# Substitutions in an antibody Fv against a YlxR family protein

The most distinctive residue of this site is a glutamate in the target's C-terminal tail, which the starting antibody surrounds with side chains from both of its chains. The target is a YlxR family protein from a Deltaproteobacteria bacterium. All structures and binding effects here come from computation rather than measurement.

Target: MRTSVGPMRTCVGCRQRDARAMLTRLTARDGRLHVDLDKRAPGRGAWVHARATCLEAFARRGGFVRSLRCVIPKPQRVALRASFSEVQA

Starting Fv: VH: EVKLVESGGGLVQPGGSLRLACATSGFTFDDFSMSWVRQPPGKALEWLGFIRDKLNGETTEYSASVKGRFTISRDNSQSSLYLQMNTLRAEDSATYYCARLFNVGLQKGTYWGQGTLVTVSA VL: DIVMTQSPSSLAVSAGEKVTMNCKSSQSLQSKYVDVIFLAWYQQKPGQSPKLLIYWASNRASGVPDRFTGSGSGTDFALTISSVQAEDLAVYYCKQTLSLHTFGGGTKLEIK

HC and LC mark the binder's heavy and light chains, each numbered sequentially. Residues without a chain label belong to the target.

That glutamate, Glu86, forms a salt bridge with LC Lys95 and hydrogen bonds with LC Tyr42, LC His101 and the backbone of HC Phe102. CDR-H2 covers neighboring Val87, while CDR-L1 spans the Arg32–His34 strand and the helix carrying Ala79 and Ser83. The starting Fv is the first running best.

## LC S31P/T97S

Taken together, LC S31P/T97S appears binding-neutral in the prediction. In CDR-L1, LC Ser31 only grazes Arg32, whereas the proline's backbone hydrogen-bonds to it. In CDR-L3, serine rests against Glu86 as threonine did, so the methyl seems dispensable. Small gains along the strand may be offset by lost hydrogen bonds from LC Asp35 to His34 and LC Tyr42 to Glu86.

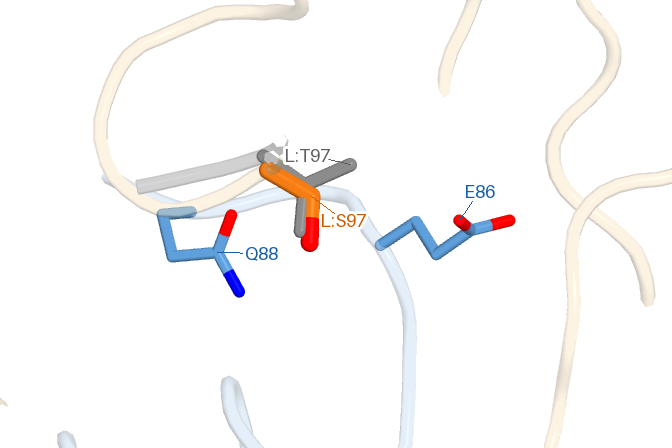
LC T97S near Glu86 and Gln88, with the old side chain gray, the new one orange and target residues blue. Here and below, any dashes link polar atoms that lie close in one sampled model; the text counts only contacts that most of the models share.

## LC Y33T/N59L

Following LC Y33T/N59L, the modelled complex is less stable. LC Tyr33 lies across Pro75, Gln76 and Ala79, a helical surface that the shorter threonine hardly reaches. LC Asp35 also loses its backbone hydrogen bond with Leu33. The new CDR-L2 leucine settles against Leu37, but apparently cannot make up for these losses.

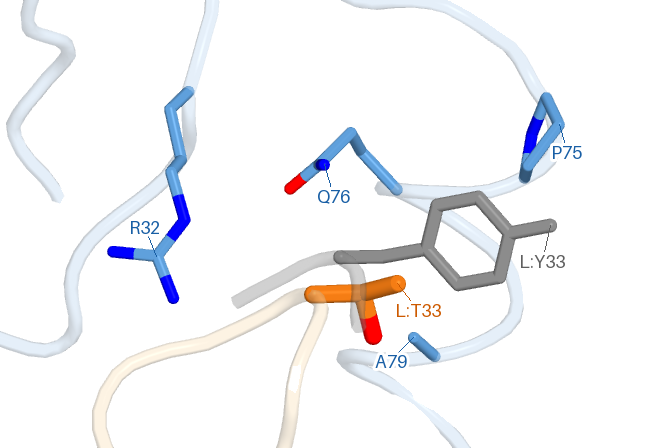
LC Y33T with Arg32, Pro75, Gln76 and Ala79.

## LC D35E/L98I

LC D35E/L98I appears to have no real effect on predicted binding. The longer glutamate keeps the aspartate's contacts with Leu33 and His34 and adds salt bridges to Arg29 and Arg32. LC 98 stays at the fringe of Gln88, and HC Leu106 leaves Arg51. Exposed salt bridges compete with water, which may be why these bring no net gain.

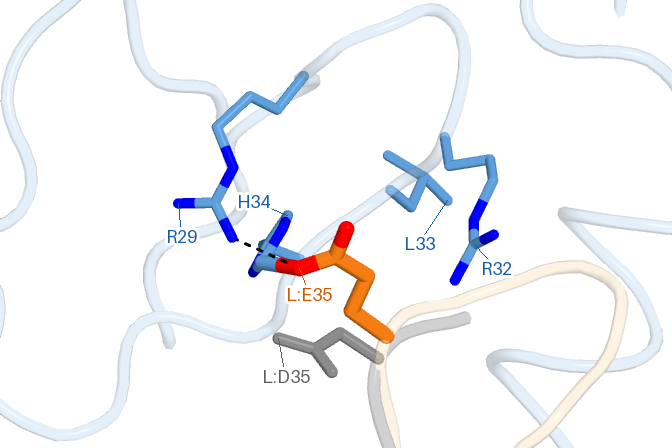
LC D35E with Arg29, Arg32, Leu33 and His34.

## HC F102I/G105R

On this prediction, HC F102I/G105R would make binding much weaker. Before the change, HC Phe102 holds Glu86 through packing and a backbone hydrogen bond, while HC Gly105 skims Ala50 and Phe84. The variant cannot be placed reliably, so its contacts are unknown. A branched isoleucine or a bulky arginine replacing glycine could each distort CDR-H3.

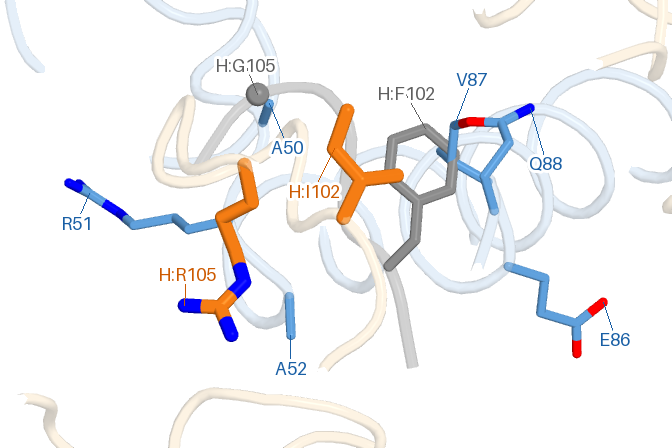
HC F102I/G105R with Ala50, Arg51, Ala52, Glu86, Val87 and Gln88.

## LC V34S/V36A

In the model, LC V34S/V36A looks like neither a better nor a worse binder than the running best. Serine trades LC Val34's hydrophobic contacts with Leu33, Ala79 and Leu80 for a hydrogen bond to Ser83, which alanine at LC 36 still touches. The LC Asp35–Leu33 backbone bond goes, but HC Asn56 reaches Arg81 and HC Asn103 meets Phe84. Neither valine seems essential.

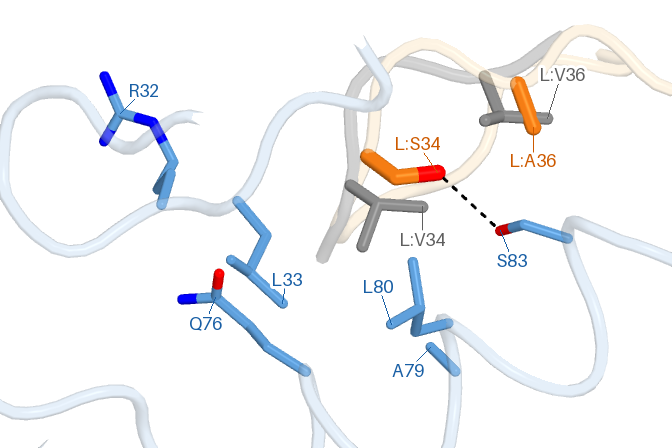
LC V34S/V36A with Arg32, Leu33, Gln76, Ala79, Leu80 and Ser83.

## LC Y33I/F38V

In the LC Y33I/F38V variant, the predicted association is far weaker than in the running best. CDR-L1 gives up the tyrosine on the Pro75–Ala79 patch and the phenylalanine against Ser83 and Gln88. No trustworthy binding geometry emerges. Smaller, branched side chains plausibly cannot replace these broad rings, though the damage cannot be assigned to either substitution.

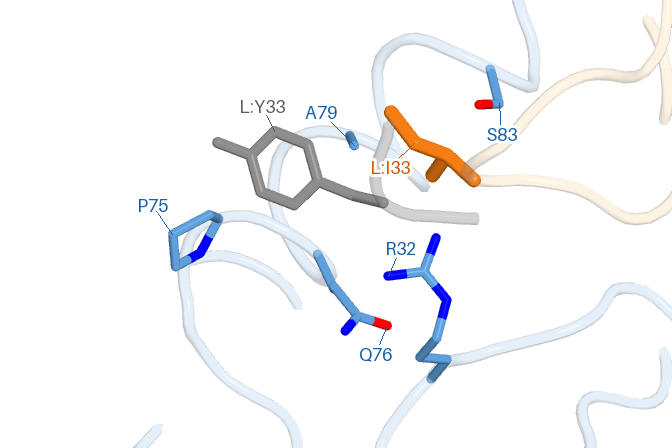
LC Y33I with Arg32, Pro75, Gln76, Ala79 and Ser83.

## HC N103S with LC Y55W

As a pair, HC N103S and LC Y55W appear neutral for computed binding. Serine, like asparagine, makes only glancing contact with Ala50 and Phe84. The larger framework tryptophan reaches Leu37 properly, and HC Leu55 gains Glu56, but HC Leu106 loses Arg51. Exchanging one small polar residue for another at HC 103 seems to change little.

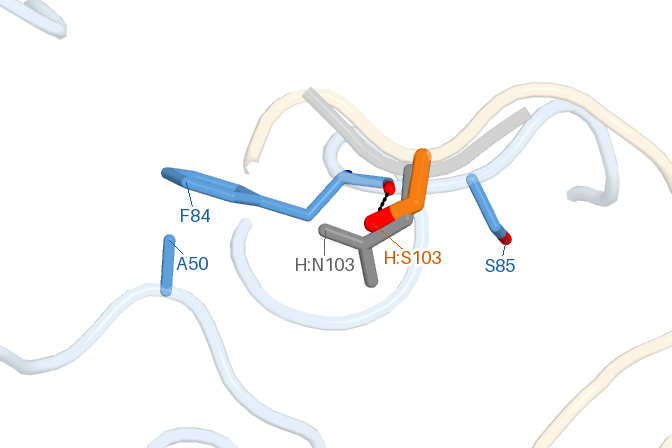
HC N103S with Ala50, Phe84 and Ser85.

## LC Y33Q/V34P

After LC Y33Q/V34P, the predicted complex is less stable. Glutamine touches Arg32 and hydrogen-bonds to Gln76, but abandons Pro75 and Ala79. Proline keeps Leu80 and shifts from Leu33 and Ala79 to Val35 and Ser83. LC Asp35 loses its hydrogen bonds to the strand, and LC Val36 loses Ser83, suggesting a displaced loop. Every variant lacking LC Tyr33 has now fared worse, though always with a second substitution.

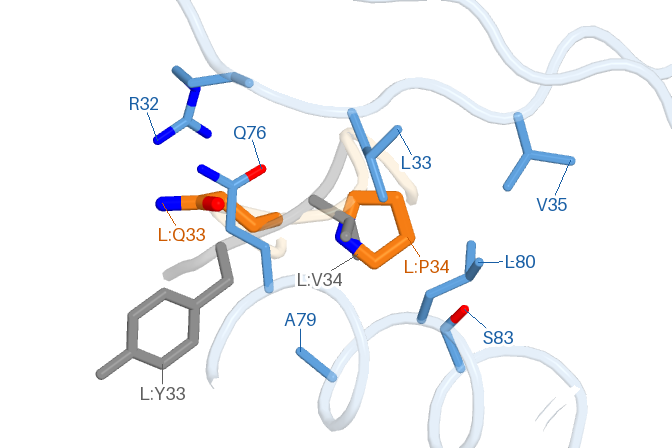
LC Y33Q/V34P with Arg32, Leu33, Val35, Gln76, Ala79, Leu80 and Ser83.

## HC F50V/N56Q

HC F50V/N56Q appears to leave modelled binding about where it was. Shrinking HC Phe50 removes most of its contact with Val87, and HC Ser33 loses that residue too. Glutamine, a methylene longer than asparagine, now lies against Arg81. The two CDR-H2 changes may cancel, or both may matter little.

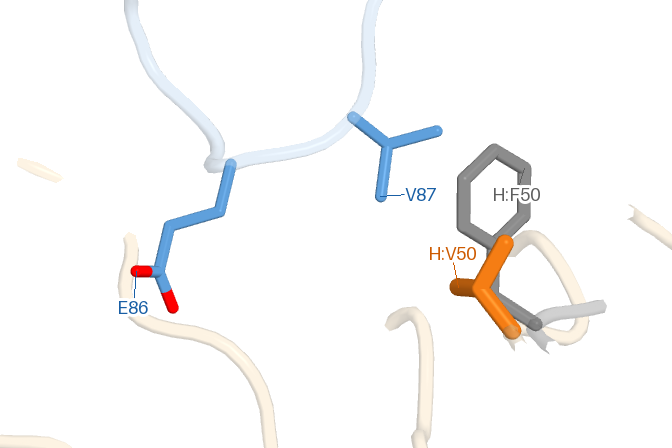
HC F50V with Glu86 and Val87.

## HC L106V with LC L98I

By this prediction, HC L106V with LC L98I would make binding essentially no different. HC Leu106 leans on Arg51, while the shorter valine finds no lasting partner. LC 98 again just brushes Gln88. Elsewhere, HC Leu55 gains Glu56 and HC Ser33 loses Val87. Losing the Arg51 contact once more without penalty suggests that it contributes little.

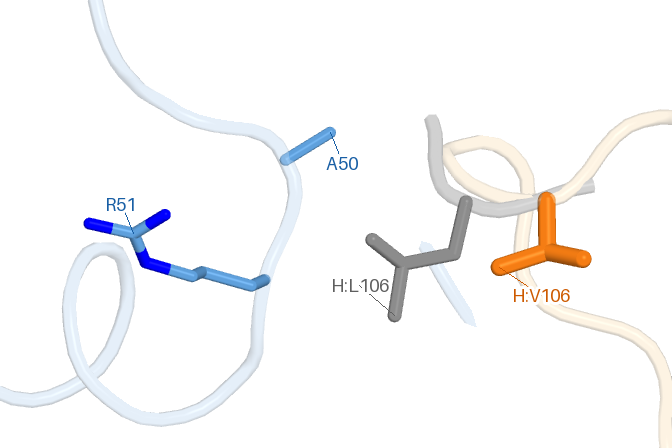
HC L106V with Ala50 and Arg51.

## HC L101F/L106Y

The HC L101F/L106Y variant is predicted to be a worse binder than the running best. Tyrosine covers both Ala50 and Arg51, but phenylalanine at HC 101 contacts Val87 where leucine lay against Glu86. HC Arg52 exchanges its hydrogen bond to the Gln88 backbone for a salt bridge with Glu86, and HC Phe102 loses its backbone bond to that glutamate. The added bulk may push the tail into a poorer arrangement despite the new contacts.

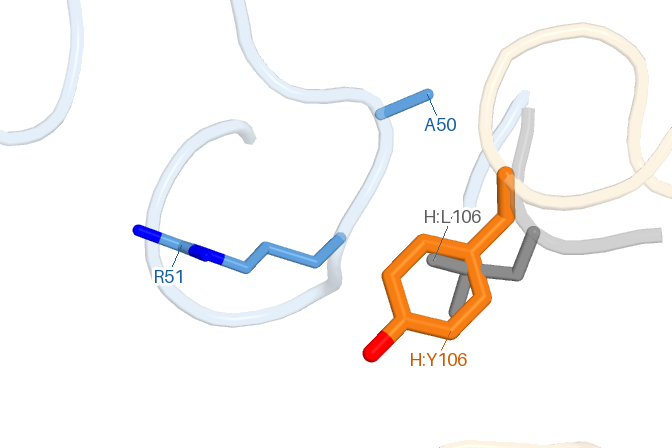
HC L106Y with Ala50 and Arg51.

## HC N103W with LC F38Y

With HC N103W and LC F38Y, the computed hold on the target is stronger than in the running best. Where asparagine hardly reached, tryptophan packs against Arg51, Ala52, Leu55, Phe84 and Ser85 and hydrogen-bonds to the Ala50 backbone. Tyrosine preserves the ring's contacts with Ser83 and Gln88 and adds a hydrogen bond to Gln88. Filling a partly hydrophobic space that asparagine and serine left open is a likely reason, although either substitution could contribute. Both carry forward into the new running best.

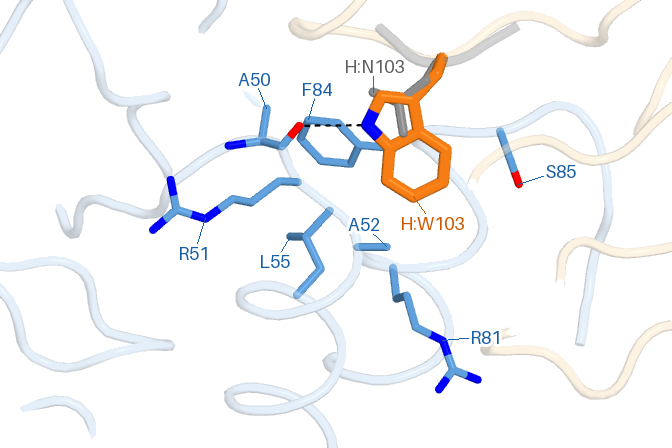
HC N103W with Ala50, Arg51, Ala52, Leu55, Arg81, Phe84 and Ser85.

## HC V104I with LC L98P

Together, HC V104I and LC L98P appear to disfavor binding in the model. HC Val104 packs against Phe84 and pairs with its backbone, whereas isoleucine keeps no consistent contact, and LC Trp56 meets Phe84 instead. Proline remains peripheral to Gln88 but could strain CDR-L3. Either that strain or the lost backbone pairing might explain the decline.

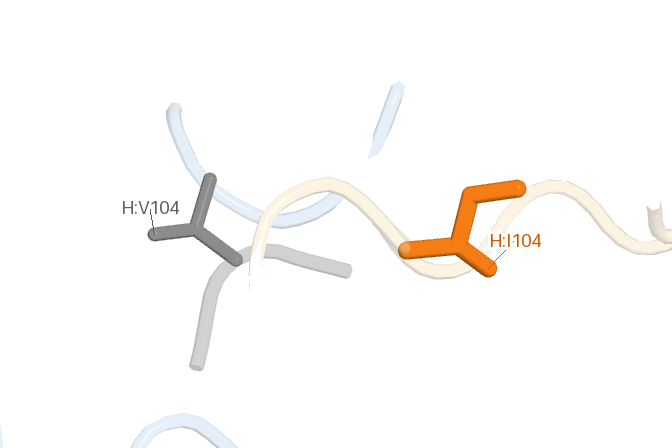
HC V104I, with the old binder overlaid on the new pose and no target residue near enough to draw.

## HC W103F/L106N

Following HC W103F/L106N, the complex is predicted to be more stable. Phenylalanine retains Arg51, Leu55, Phe84 and Ser85 and packs against Ala50, giving up Ala52 and the indole hydrogen bond. Asparagine drops HC Leu106's contacts with Ala50 and Arg51 without finding steady new ones. The contacts do not explain the gain, but an aromatic ring without a hydrogen-bond donor seems sufficient at HC 103. This variant becomes the running best.

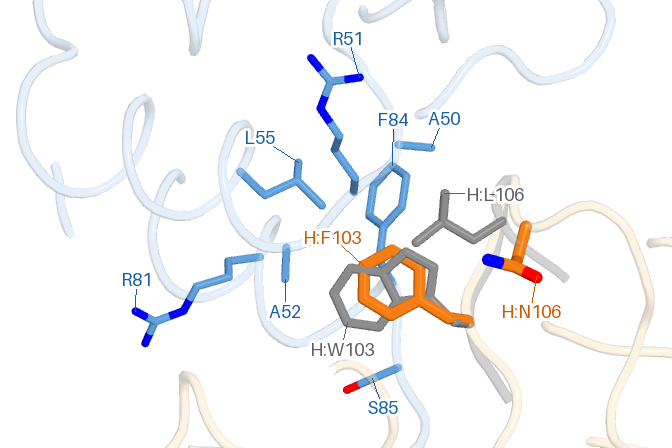
HC W103F/L106N with Ala50, Arg51, Ala52, Leu55, Arg81, Phe84 and Ser85.

## HC F29D with LC D35N

HC F29D with LC D35N appears to improve predicted binding. The CDR-H1 phenylalanine had no regular target contact, and aspartate only grazes Arg51. LC Asn35 keeps the packing and hydrogen bond with His34, but loses the Leu33 backbone bond and the Arg29 salt bridge that aspartate makes in the running best.

CDR-H3 also changes partners. HC Val104 meets Met22, the HC Gly105 backbone hydrogen-bonds to Thr24, and HC Asn106 bonds to the Leu37 backbone, while HC Phe102 releases Glu86 and HC Ser33 leaves Val87. This resettling may account for the gain, though its trigger is unclear. Both substitutions are kept.

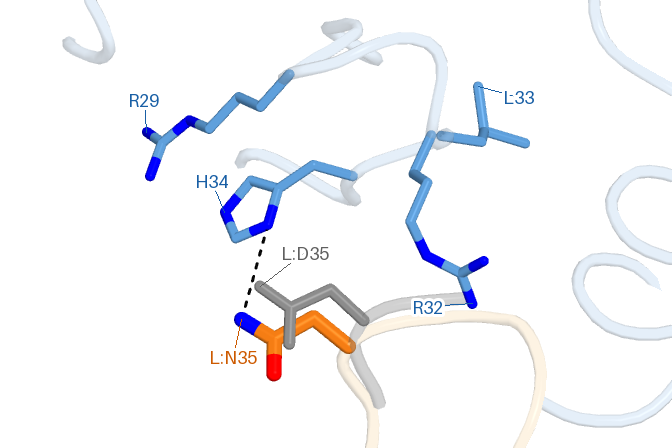
LC D35N with Arg29, Arg32, Leu33 and His34.

## The overall best design

The best design carries HC F29D/N103F/L106N and LC D35N/F38Y. It is predicted to bind far better than the starting Fv, with a confidently modelled interface.

Final Fv: VH: EVKLVESGGGLVQPGGSLRLACATSGFTDDDFSMSWVRQPPGKALEWLGFIRDKLNGETTEYSASVKGRFTISRDNSQSSLYLQMNTLRAEDSATYYCARLFFVGNQKGTYWGQGTLVTVSA VL: DIVMTQSPSSLAVSAGEKVTMNCKSSQSLQSKYVNVIYLAWYQQKPGQSPKLLIYWASNRASGVPDRFTGSGSGTDFALTISSVQAEDLAVYYCKQTLSLHTFGGGTKLEIK

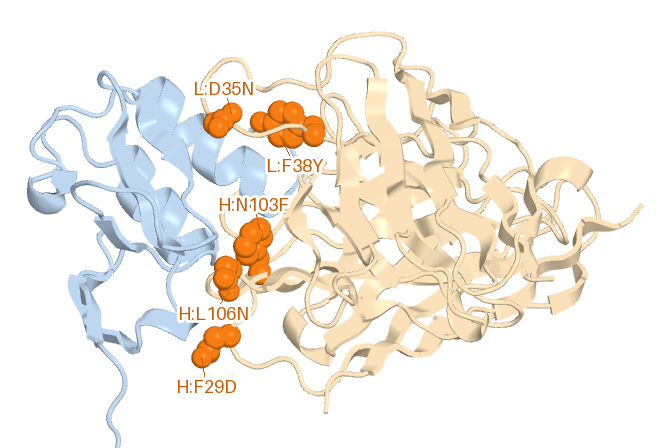
The whole final complex, with the target pale blue, the binder pale orange and side chains that differ from the start as orange spheres.

## What this target wants from a binder

The predictions favor enclosing Glu86 with positive charges and hydrogen-bond donors. In the final model, LC Lys95 and HC Lys108 form salt bridges with it, LC His101 bonds to its backbone, and HC Leu101 and LC Thr97 flank it. HC Arg52 holds Val87 and the Gln88 backbone.

Aromatic rings are favored around that anchor: HC 103 against Ala50 and Phe84, LC Tyr33 on Pro75, Gln76 and Ala79, and LC Tyr38 at Ser83, now its hydrogen-bond partner. LC Trp56, never varied, covers Val35, Leu37, Ser83 and Phe84. Neutral amides suit LC 35 beside His34 and HC 106 beside Leu37, and extra salt bridges to the strand's arginines bring no evident benefit.

The models argue against removing the CDR-L1 rings, adding bulk at HC 101 and 106 together, or replacing HC Phe102 and Gly105 with isoleucine and arginine. Proline at LC 34 or 98 and isoleucine at HC 104 are also suspect. Because every variant pairs two substitutions, each preference for a single position remains an inference.